# Antibody Fv design against tomato pathogenesis-related leaf protein 4

Target, pathogenesis-related leaf protein 4 from Solanum lycopersicum: QNSPQDYLAVHNDARAQVGVGPMSWDANLASRAQNYANSRAGDCNLIHSGAGENLAKGGGDFTGRAAVQLWVSERPDYNYATNQCVGGKMCGHYTQVVWRNSVRLGCGRARCNNGWWFISCNYDPVGNWVGERPY

Starting Fv, with heavy (HC) and light (LC) chains each numbered sequentially: VH: EVQLVQSGAEVKKPGESLKISCKGSGYTFITFYIGWVRQMPGKGLEWMGMIFMHNSDTRYSPSFQGQVTISADKSITTAYLQWSSLKASDTAMYYCARMEPTVTKPTVDPWGQGTLVTVSS VL: DIVMTQTPLSSPVTLGQPASISCRSSQSLLNIYGVQLLSWLQQRPGQPPRLLIYKASNRFSGVPDRFSGSGAGTDFTLKISRVEAEDVGVYYCMQLLQRPLTFGGGTKVEIK

Co-folded model of the target and the binder:
């Protein structure tokens, strides 16, 4: 599954859990994300195209919900009091998901040559400003 | 076409209050940042602060915190810069600019035409 | 705050000759996404600033191709391949990595 609601539902659930307002879907962001995912189908490498972007890849039936849940799974690795990721772990995907001022979302998914899926989500305004908390 | 139009030039005395405006037009989305920039006569650009039009989240540069108030009325796509008590040292050109921190274009464009504020006794 | 230092302060050039402006930041402007968050602005006499270059090297819409940006990390350059009379003005670099946003001190380009 790769519908806008598949991405929005998981984003907005995580945002609600921390008191942050929901995102809405943006077709222009989705088109950009889809075009980028298509461009990576050859090598399936998680190389960013710009700020305000979460990337994921996975084998099997790698759905939009699964990708966002993977990013949200970083929540235990984020220490709100210090605004840092715990023990050198990655938490920047989660902080972008719950970034208060990111109000528009657009995502795309492409099948890679290796049979995996590549997923990109774009956020506007971009989050993860250095030194700032997401909420 | 996206435009930012600022209120006209002001001549004031020290101690007076002032509120200048920056109105956006030509773009239908209201979810953007507006920044304010001071340029003192013959000097460079100084970032004063910025506001997220959607929810009025405001961030000031430290030297301007407590010196001015940045506010917005998103219903008319207008940002404001306000002084409660002007000083002669507030004499400057003030610009607003739209900050569009998007995935592909982290830009500061367009800029308003500027509002000249002159404070003298 | 990220300090932005520009050199030279003034760049008198002969019409049709190149100009080169340097900008150095007190810390890397590379974000976690691999984007260099450095912009160049032009301010012609009596006019508001305008955006020339974003992401260190991307020319903004309507900017002539004689303007080019390069650099990474803490060291950035704006070049004008052939200076024209309309290029007279002050050029600023600006970082967009973290708030407060900060400008360089400016470089005045003038025809000698």
């Amino acid at each position: 599954q790769n519908s806008p609601q598949d991405y929005l539902a998981v984003h907005n659930d995580a945002r609600a859990q921390v008191g942050v307002g929901p995102m809405s879907w943006d077709a222009n962001l989705a088109s950009r994300a889809q075009n980028y995912a298509n461009s990576r189908a050859g090598d399936c490498n998680l190389i960013h195209s710009g700020a305000g972007e979460n990337l994921a890849k996975g084998g099997g039936d790698f759905t939009g919900r699964a990708a966002v849940q993977l990013w949200v799974s970083e929540r235990p690795d984020y220490n709100y009091a210090t605004n840092q990721c715990v023990g050198g772990k990655m938490c920047g995907h989660y902080t972008q998901v719950v970034w208060r001022n990111s109000v528009r979302l657009g995502c795309g998914r492409a099948r890679c040559n290796n049979g995996w899926w590549f997923i990109s989500c774009n956020y506007d305004p971009v989050g993860n400003w250095v030194g700032e908390r997401p909420y | 076409e996206v435009q930012l139009v600022q209120s006209g030039a002001e001549v004031k005395k020290p101690g007076e209050s002032l509120k200048i405006s920056c109105k956006g037009s030509g773009y239908t989305f209201i979810t953007f940042y507006i920044g304010w920039v001071r340029q003192m006569p013959g000097k460079g650009l100084e970032w004063m602060g910025m506001i997220f039009m959607h929810n009025s989240d405001t961030r000031y540069s430290p030297s301007f915190q407590g010196q001015v108030t940045i506010s917005a009325d998103k219903s008319i796509t207008t940002a404001y810069l306000q002084w409660s008590s002007l000083k002669a040292s507030d004499t400057a050109m003030y610009y607003c600019a739209r900050m569009e921190p998007t995935v592909t274009k982290p830009t500061v464009d367009p800029w308003g035409q500027g509002t000249l504020v002159t404070v003298s006794s | 705050d990220i300090v932005m230092t520009q050199t030279p302060l003034s760049s008198p050039v002969t019409l049709g000759q190149p100009a080169s402006i340097s900008c150095r930041s007190s810390q890397s402007l590379l974000n976690i996404y691999g984007v260099q968050l450095l912009s160049w602005l032009q301010q012609r006499p009596g006019q508001p600033p305008r955006l020339l270059i974003y992401k260190a090297s991307n020319r903004f819409s309507g900017v002539p191709d004689r303007f080019s940006g390069s650099g990474a990390g803490t060291d950035f350059t704006l070049k004008i391949s052939r200076v024209e009379a309309e290029d007279v003005g002050v050029y600023y670099c600006m970082q967009l990595l973290q708030r407060p946003l900060t400008f360089g001190g400016g470089t005045k380009v003038e025809i000698k």

All structures and binding outcomes here are computed predictions, with no affinity measurements behind them.

## LC CDR1 and HC CDR3 at the target's loops

LC V35I scores below the starting design, which remains the reference, the best design so far. The valine, in CDR1, rests against G50 in a target loop. Isoleucine adds a methylene group that may be hard to fit so near the target's backbone, but the mutant has no reliable bound model to confirm this.

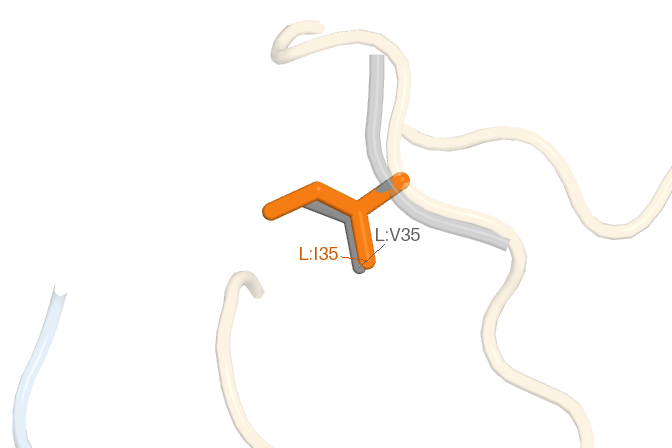
LC V35I, with the old binder overlaid on the new pose, the old side chain gray and the new one orange; target residues, blue in other close-ups, are too distant to be drawn. In every panel, a dashed line is a polar contact in that particular model; the text goes by what most predictions agree on, which may be fewer bonds.

HC P101S probably reduces predicted binding and is not kept. This CDR3 proline lies against target W129, and the serine mutant cannot be placed with confidence. Proline offers an aromatic ring a nonpolar surface and also restrains its own loop, so a small, polar serine may give up both benefits.

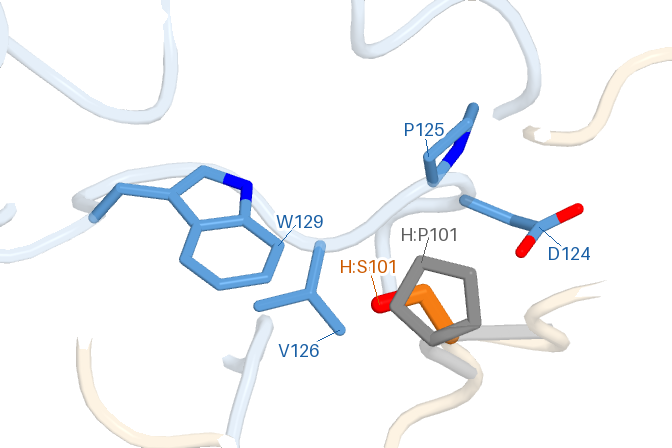
HC P101S with target D124, P125, V126 and W129.

LC V35T leaves predicted binding essentially unchanged, and the reference keeps its valine. Where valine sits against target G50, threonine only grazes G50 and A51. Elsewhere, HC F32 meets target R104 and HC V103 meets target R32, while LC L101 loses target W129 and HC R59 approaches the like charge of target R100. Threonine is close to valine in shape, so size may matter more than polarity here.

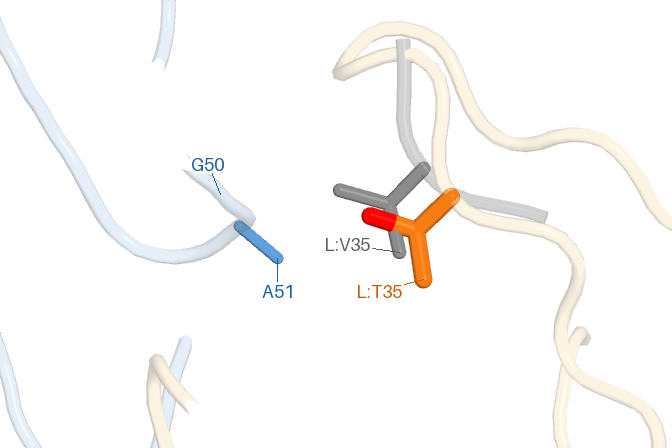
LC V35T beside target G50 and A51.

## HC CDR2 and the tip of HC CDR3

HC D57A + HC T102S is computed to be unfavorable, and neither substitution is retained. In the reference, HC D57 in CDR2 hydrogen-bonds to target N101, while HC T102 in CDR3 only brushes target V126. Alanine cannot form that hydrogen bond, which is a plausible cost. However, the mutant's pose is uncertain, and this pair alone cannot separate the two effects.

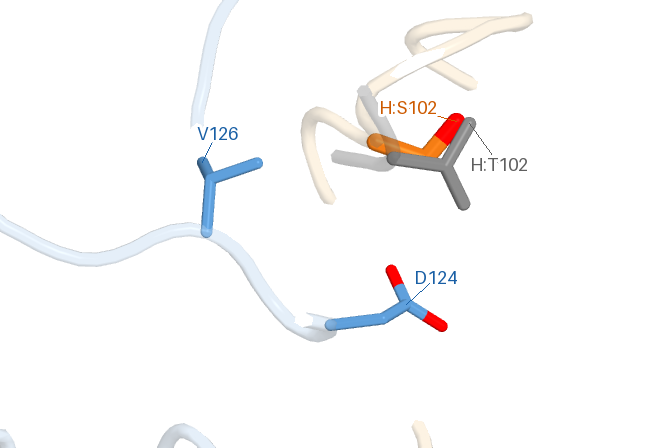
HC T102S with target D124 and V126.

With HC V103G + LC N31L, the modelled interface deteriorates and the reference stands. Both original residues make marginal contact, HC V103 in CDR3 with target A51 and V126, and LC N31 in CDR1 with target A51. No dependable pose emerges for the mutant. Glycine could loosen its loop, or leucine could be ill suited to a polar position, but the contacts do not settle the cause.

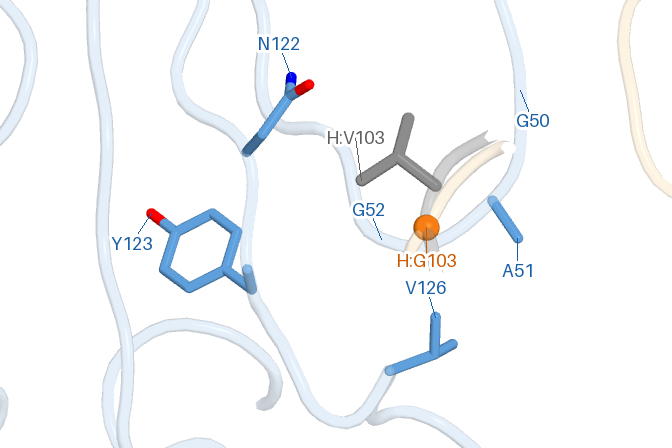
HC V103G among target G50, A51, G52, N122, Y123 and V126.

HC V103Y probably scores below the reference and is dropped. Unlike the lightly touching valine, tyrosine lies against target G50, A51, G52 and N122, and hydrogen-bonds to N122. HC P101 also gains contact with target V126, and HC K105 forms a salt bridge with target D124 while nearing the positive target R104. That repulsion or the ring's bulk might offset the gains; added contacts alone do not ensure better predicted binding.

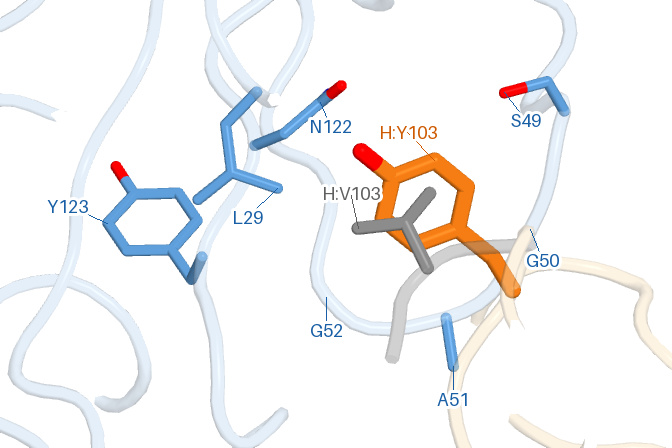
HC V103Y with target L29, S49 to G52, N122 and Y123.

HC N55D greatly reduces predicted binding, so the asparagine stays. In CDR2 it hydrogen-bonds to target N101, whereas the aspartate mutant yields no trustworthy complex. Aspartate has almost the same shape, but it carries a negative charge and lacks the amide's hydrogen-bond donor. The site may need that donor, or may tolerate another acid near HC D57 poorly.

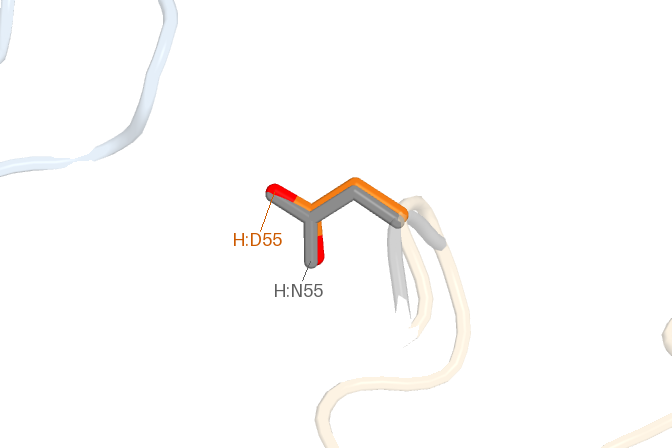
HC N55D, with the old binder overlaid on the new pose and no target residue near enough to draw.

## The CDR3 loops near target R32 and V130

HC T104D improves predicted binding and becomes the reference. The CDR3 threonine already lies against R32, on a target helix. Aspartate preserves that contact and adds a salt bridge to the arginine. The likely benefit is a complementary charge at a position that is already within reach of its partner.

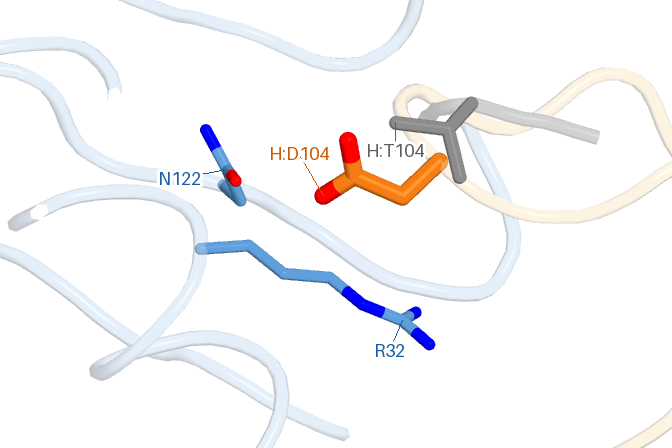
HC T104D with target R32 and N122.

HC T102S, now alone, scores about level with the new reference and is not adopted. Serine skims target A51, D124 and V126 just as threonine does, so the methyl group seems dispensable. This points to HC D57A as the likelier cost in the earlier pair, although the background differs. HC Y33 gains contact with target N101, while the salt bridge from HC D104 to target R32 disappears, a caution against reading too much into any one modelled bond.

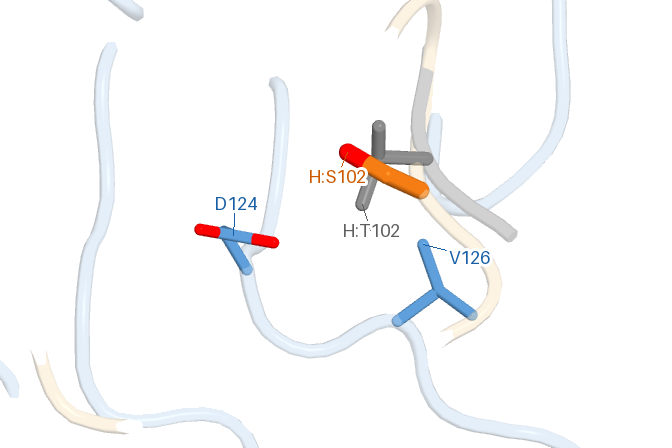
HC T102S beside target D124 and V126.

LC L97N + LC Q98K is computed to be probably unfavorable and is set aside. These CDR3 neighbors trade roles: position 97 goes from firm contact with target V130 to a light touch on W129 and V130, and position 98 does the reverse. At target R32, HC V103 gains a backbone hydrogen bond while HC D104 loses its packing. Lysine may be a poor replacement for leucine as a partner for the nonpolar V130, though neither substitution is tested alone.

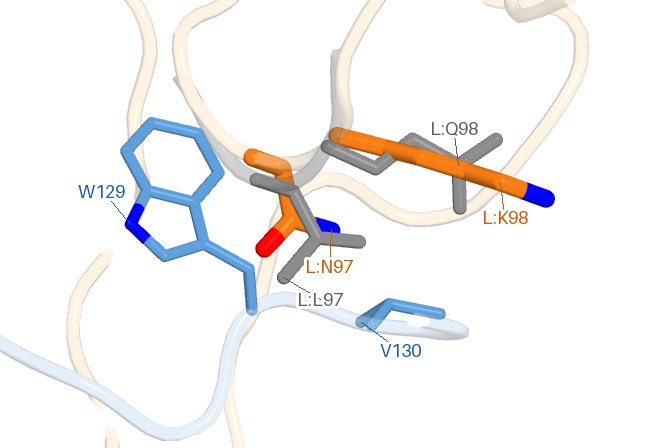
LC L97N + LC Q98K with target W129 and V130.

## The HC loops facing target N101 and W129

HC F32E + HC N55Q scores far below the reference, which is retained. HC F32 in CDR1 has no consistent target contact, while HC N55 hydrogen-bonds to target N101. How the mutant would sit on the target is unresolved. Glutamine keeps the amide but extends its reach, so, together with HC N55D, the result suggests that both the length and the chemistry of asparagine matter. Replacing an aromatic ring with an acid at HC 32 could also be responsible.

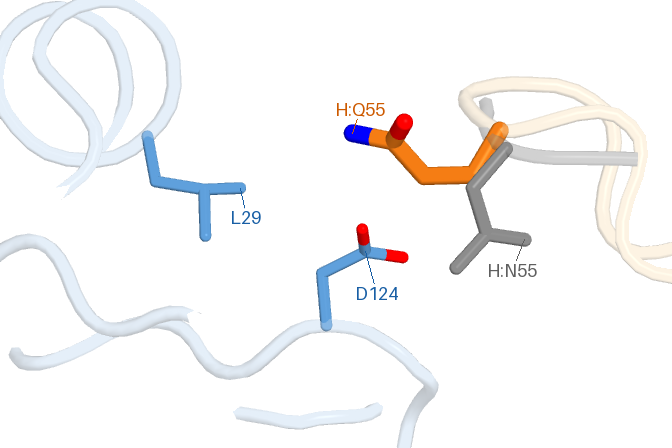
HC N55Q with target L29 and D124, the old binder overlaid on the new pose.

With HC M99L + HC P106F, the modelled interface improves greatly, and both substitutions enter the reference. Neither original CDR3 residue touches the target consistently. Now leucine meets target W129, and phenylalanine lies against target V126 and W129. HC P101 also gains a backbone-to-backbone hydrogen bond with target V126, and HC E100 is no longer close to the like-charged target D124.

The mutant gives up the backbone hydrogen bond between HC T31 and target R104, and the contact of HC V103 with target G52. Fuller burial of the target's hydrophobic loop residues plausibly outweighs these losses, and removing a proline may let CDR3 settle differently. The credit belongs to the pair.

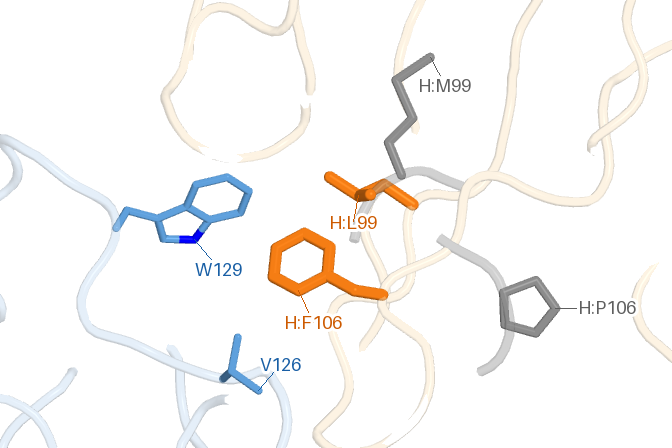
HC M99L + HC P106F with target V126 and W129, the old binder overlaid on the new pose.

HC R59Y scores slightly above the reference and is carried forward. This CDR2 position exchanges a salt bridge with target E132 for a hydrogen bond to target N101, and nearby HC D57 gains a salt bridge with target R100. Removing a positive charge may make it easier for R100 to approach. Trading one set of polar contacts for another fits the small size of the gain.

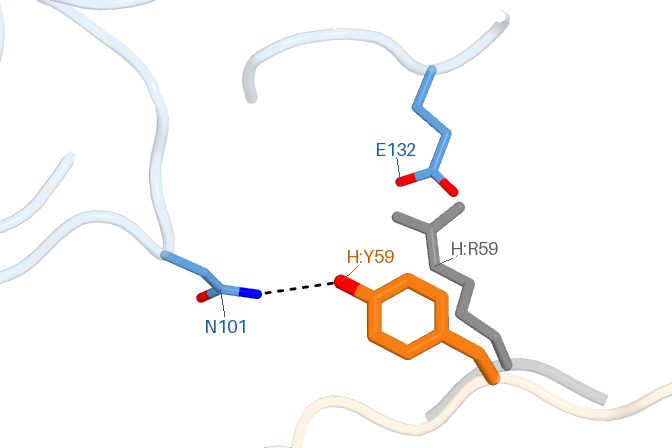
HC R59Y with target N101 and E132.

HC Y59R + LC V35I reduces predicted binding, leaving the reference in place. Arginine recovers its salt bridge with target E132 at the expense of tyrosine's hydrogen bond to target N101. Isoleucine presses against target G50 and A51, where valine only grazes A51, and HC F106 gains target A51 but loses W129. Uncovering that tryptophan may contribute. Both substitutions are suspect, since one reverses a slight gain and the other is unfavorable alone in the starting design.

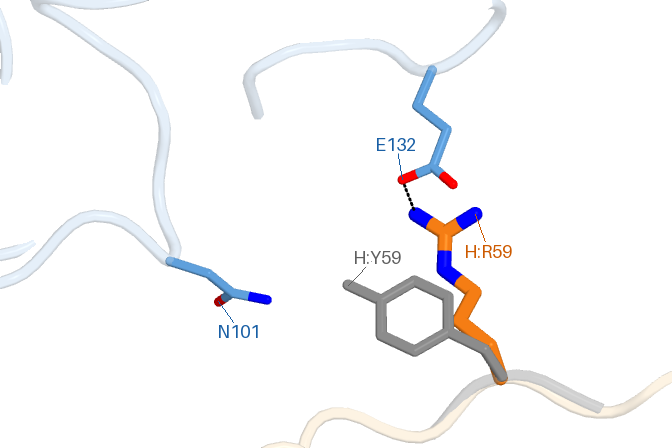
HC Y59R with target N101 and E132.

## The whole interface

The best design carries HC R59Y + HC M99L + HC T104D + HC P106F. It scores far above the starting design, and its interface is modelled with confidence.

Final Fv: VH: EVQLVQSGAEVKKPGESLKISCKGSGYTFITFYIGWVRQMPGKGLEWMGMIFMHNSDTYYSPSFQGQVTISADKSITTAYLQWSSLKASDTAMYYCARLEPTVDKFTVDPWGQGTLVTVSS VL: DIVMTQTPLSSPVTLGQPASISCRSSQSLLNIYGVQLLSWLQQRPGQPPRLLIYKASNRFSGVPDRFSGSGAGTDFTLKISRVEAEDVGVYYCMQLLQRPLTFGGGTKVEIK

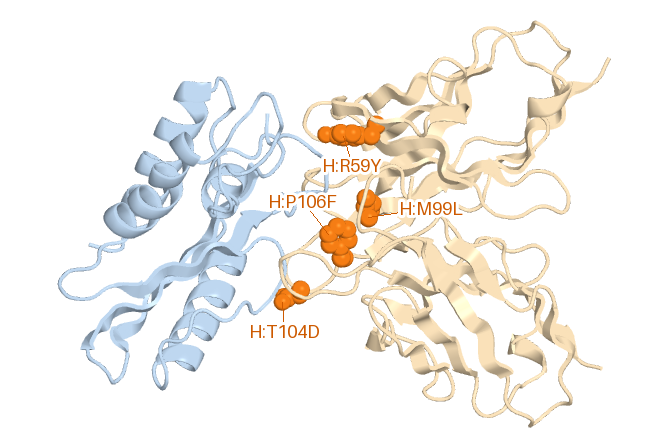
The final complex, with the target pale blue, the binder pale orange and the side chains that differ from the start as orange spheres.

The predictions favor nonpolar cover for target V126, W129 and V130, supplied by HC L99, P101 and F106 together with LC L97 and L101. Around this patch they favor matched polar groups: an acid at HC 104 facing target R32, and asparagine, aspartate and, by a small margin, tyrosine at HC 55, 57 and 59 around target N101. Several contacts persist without being tested by substitution, including HC T31 with target R104, the aromatic HC Y33 and F52 with target P125, LC Y33 with the target's G50 loop, and LC R99 with target E132.

The models argue most strongly against aspartate at HC 55, and they prefer a valine-sized side chain to isoleucine at LC 35. Serine at HC 101 and tyrosine at HC 103 are probably best avoided. Paired substitutions also suggest caution about removing the acid at HC 57, lengthening HC 55 or making LC 97 polar.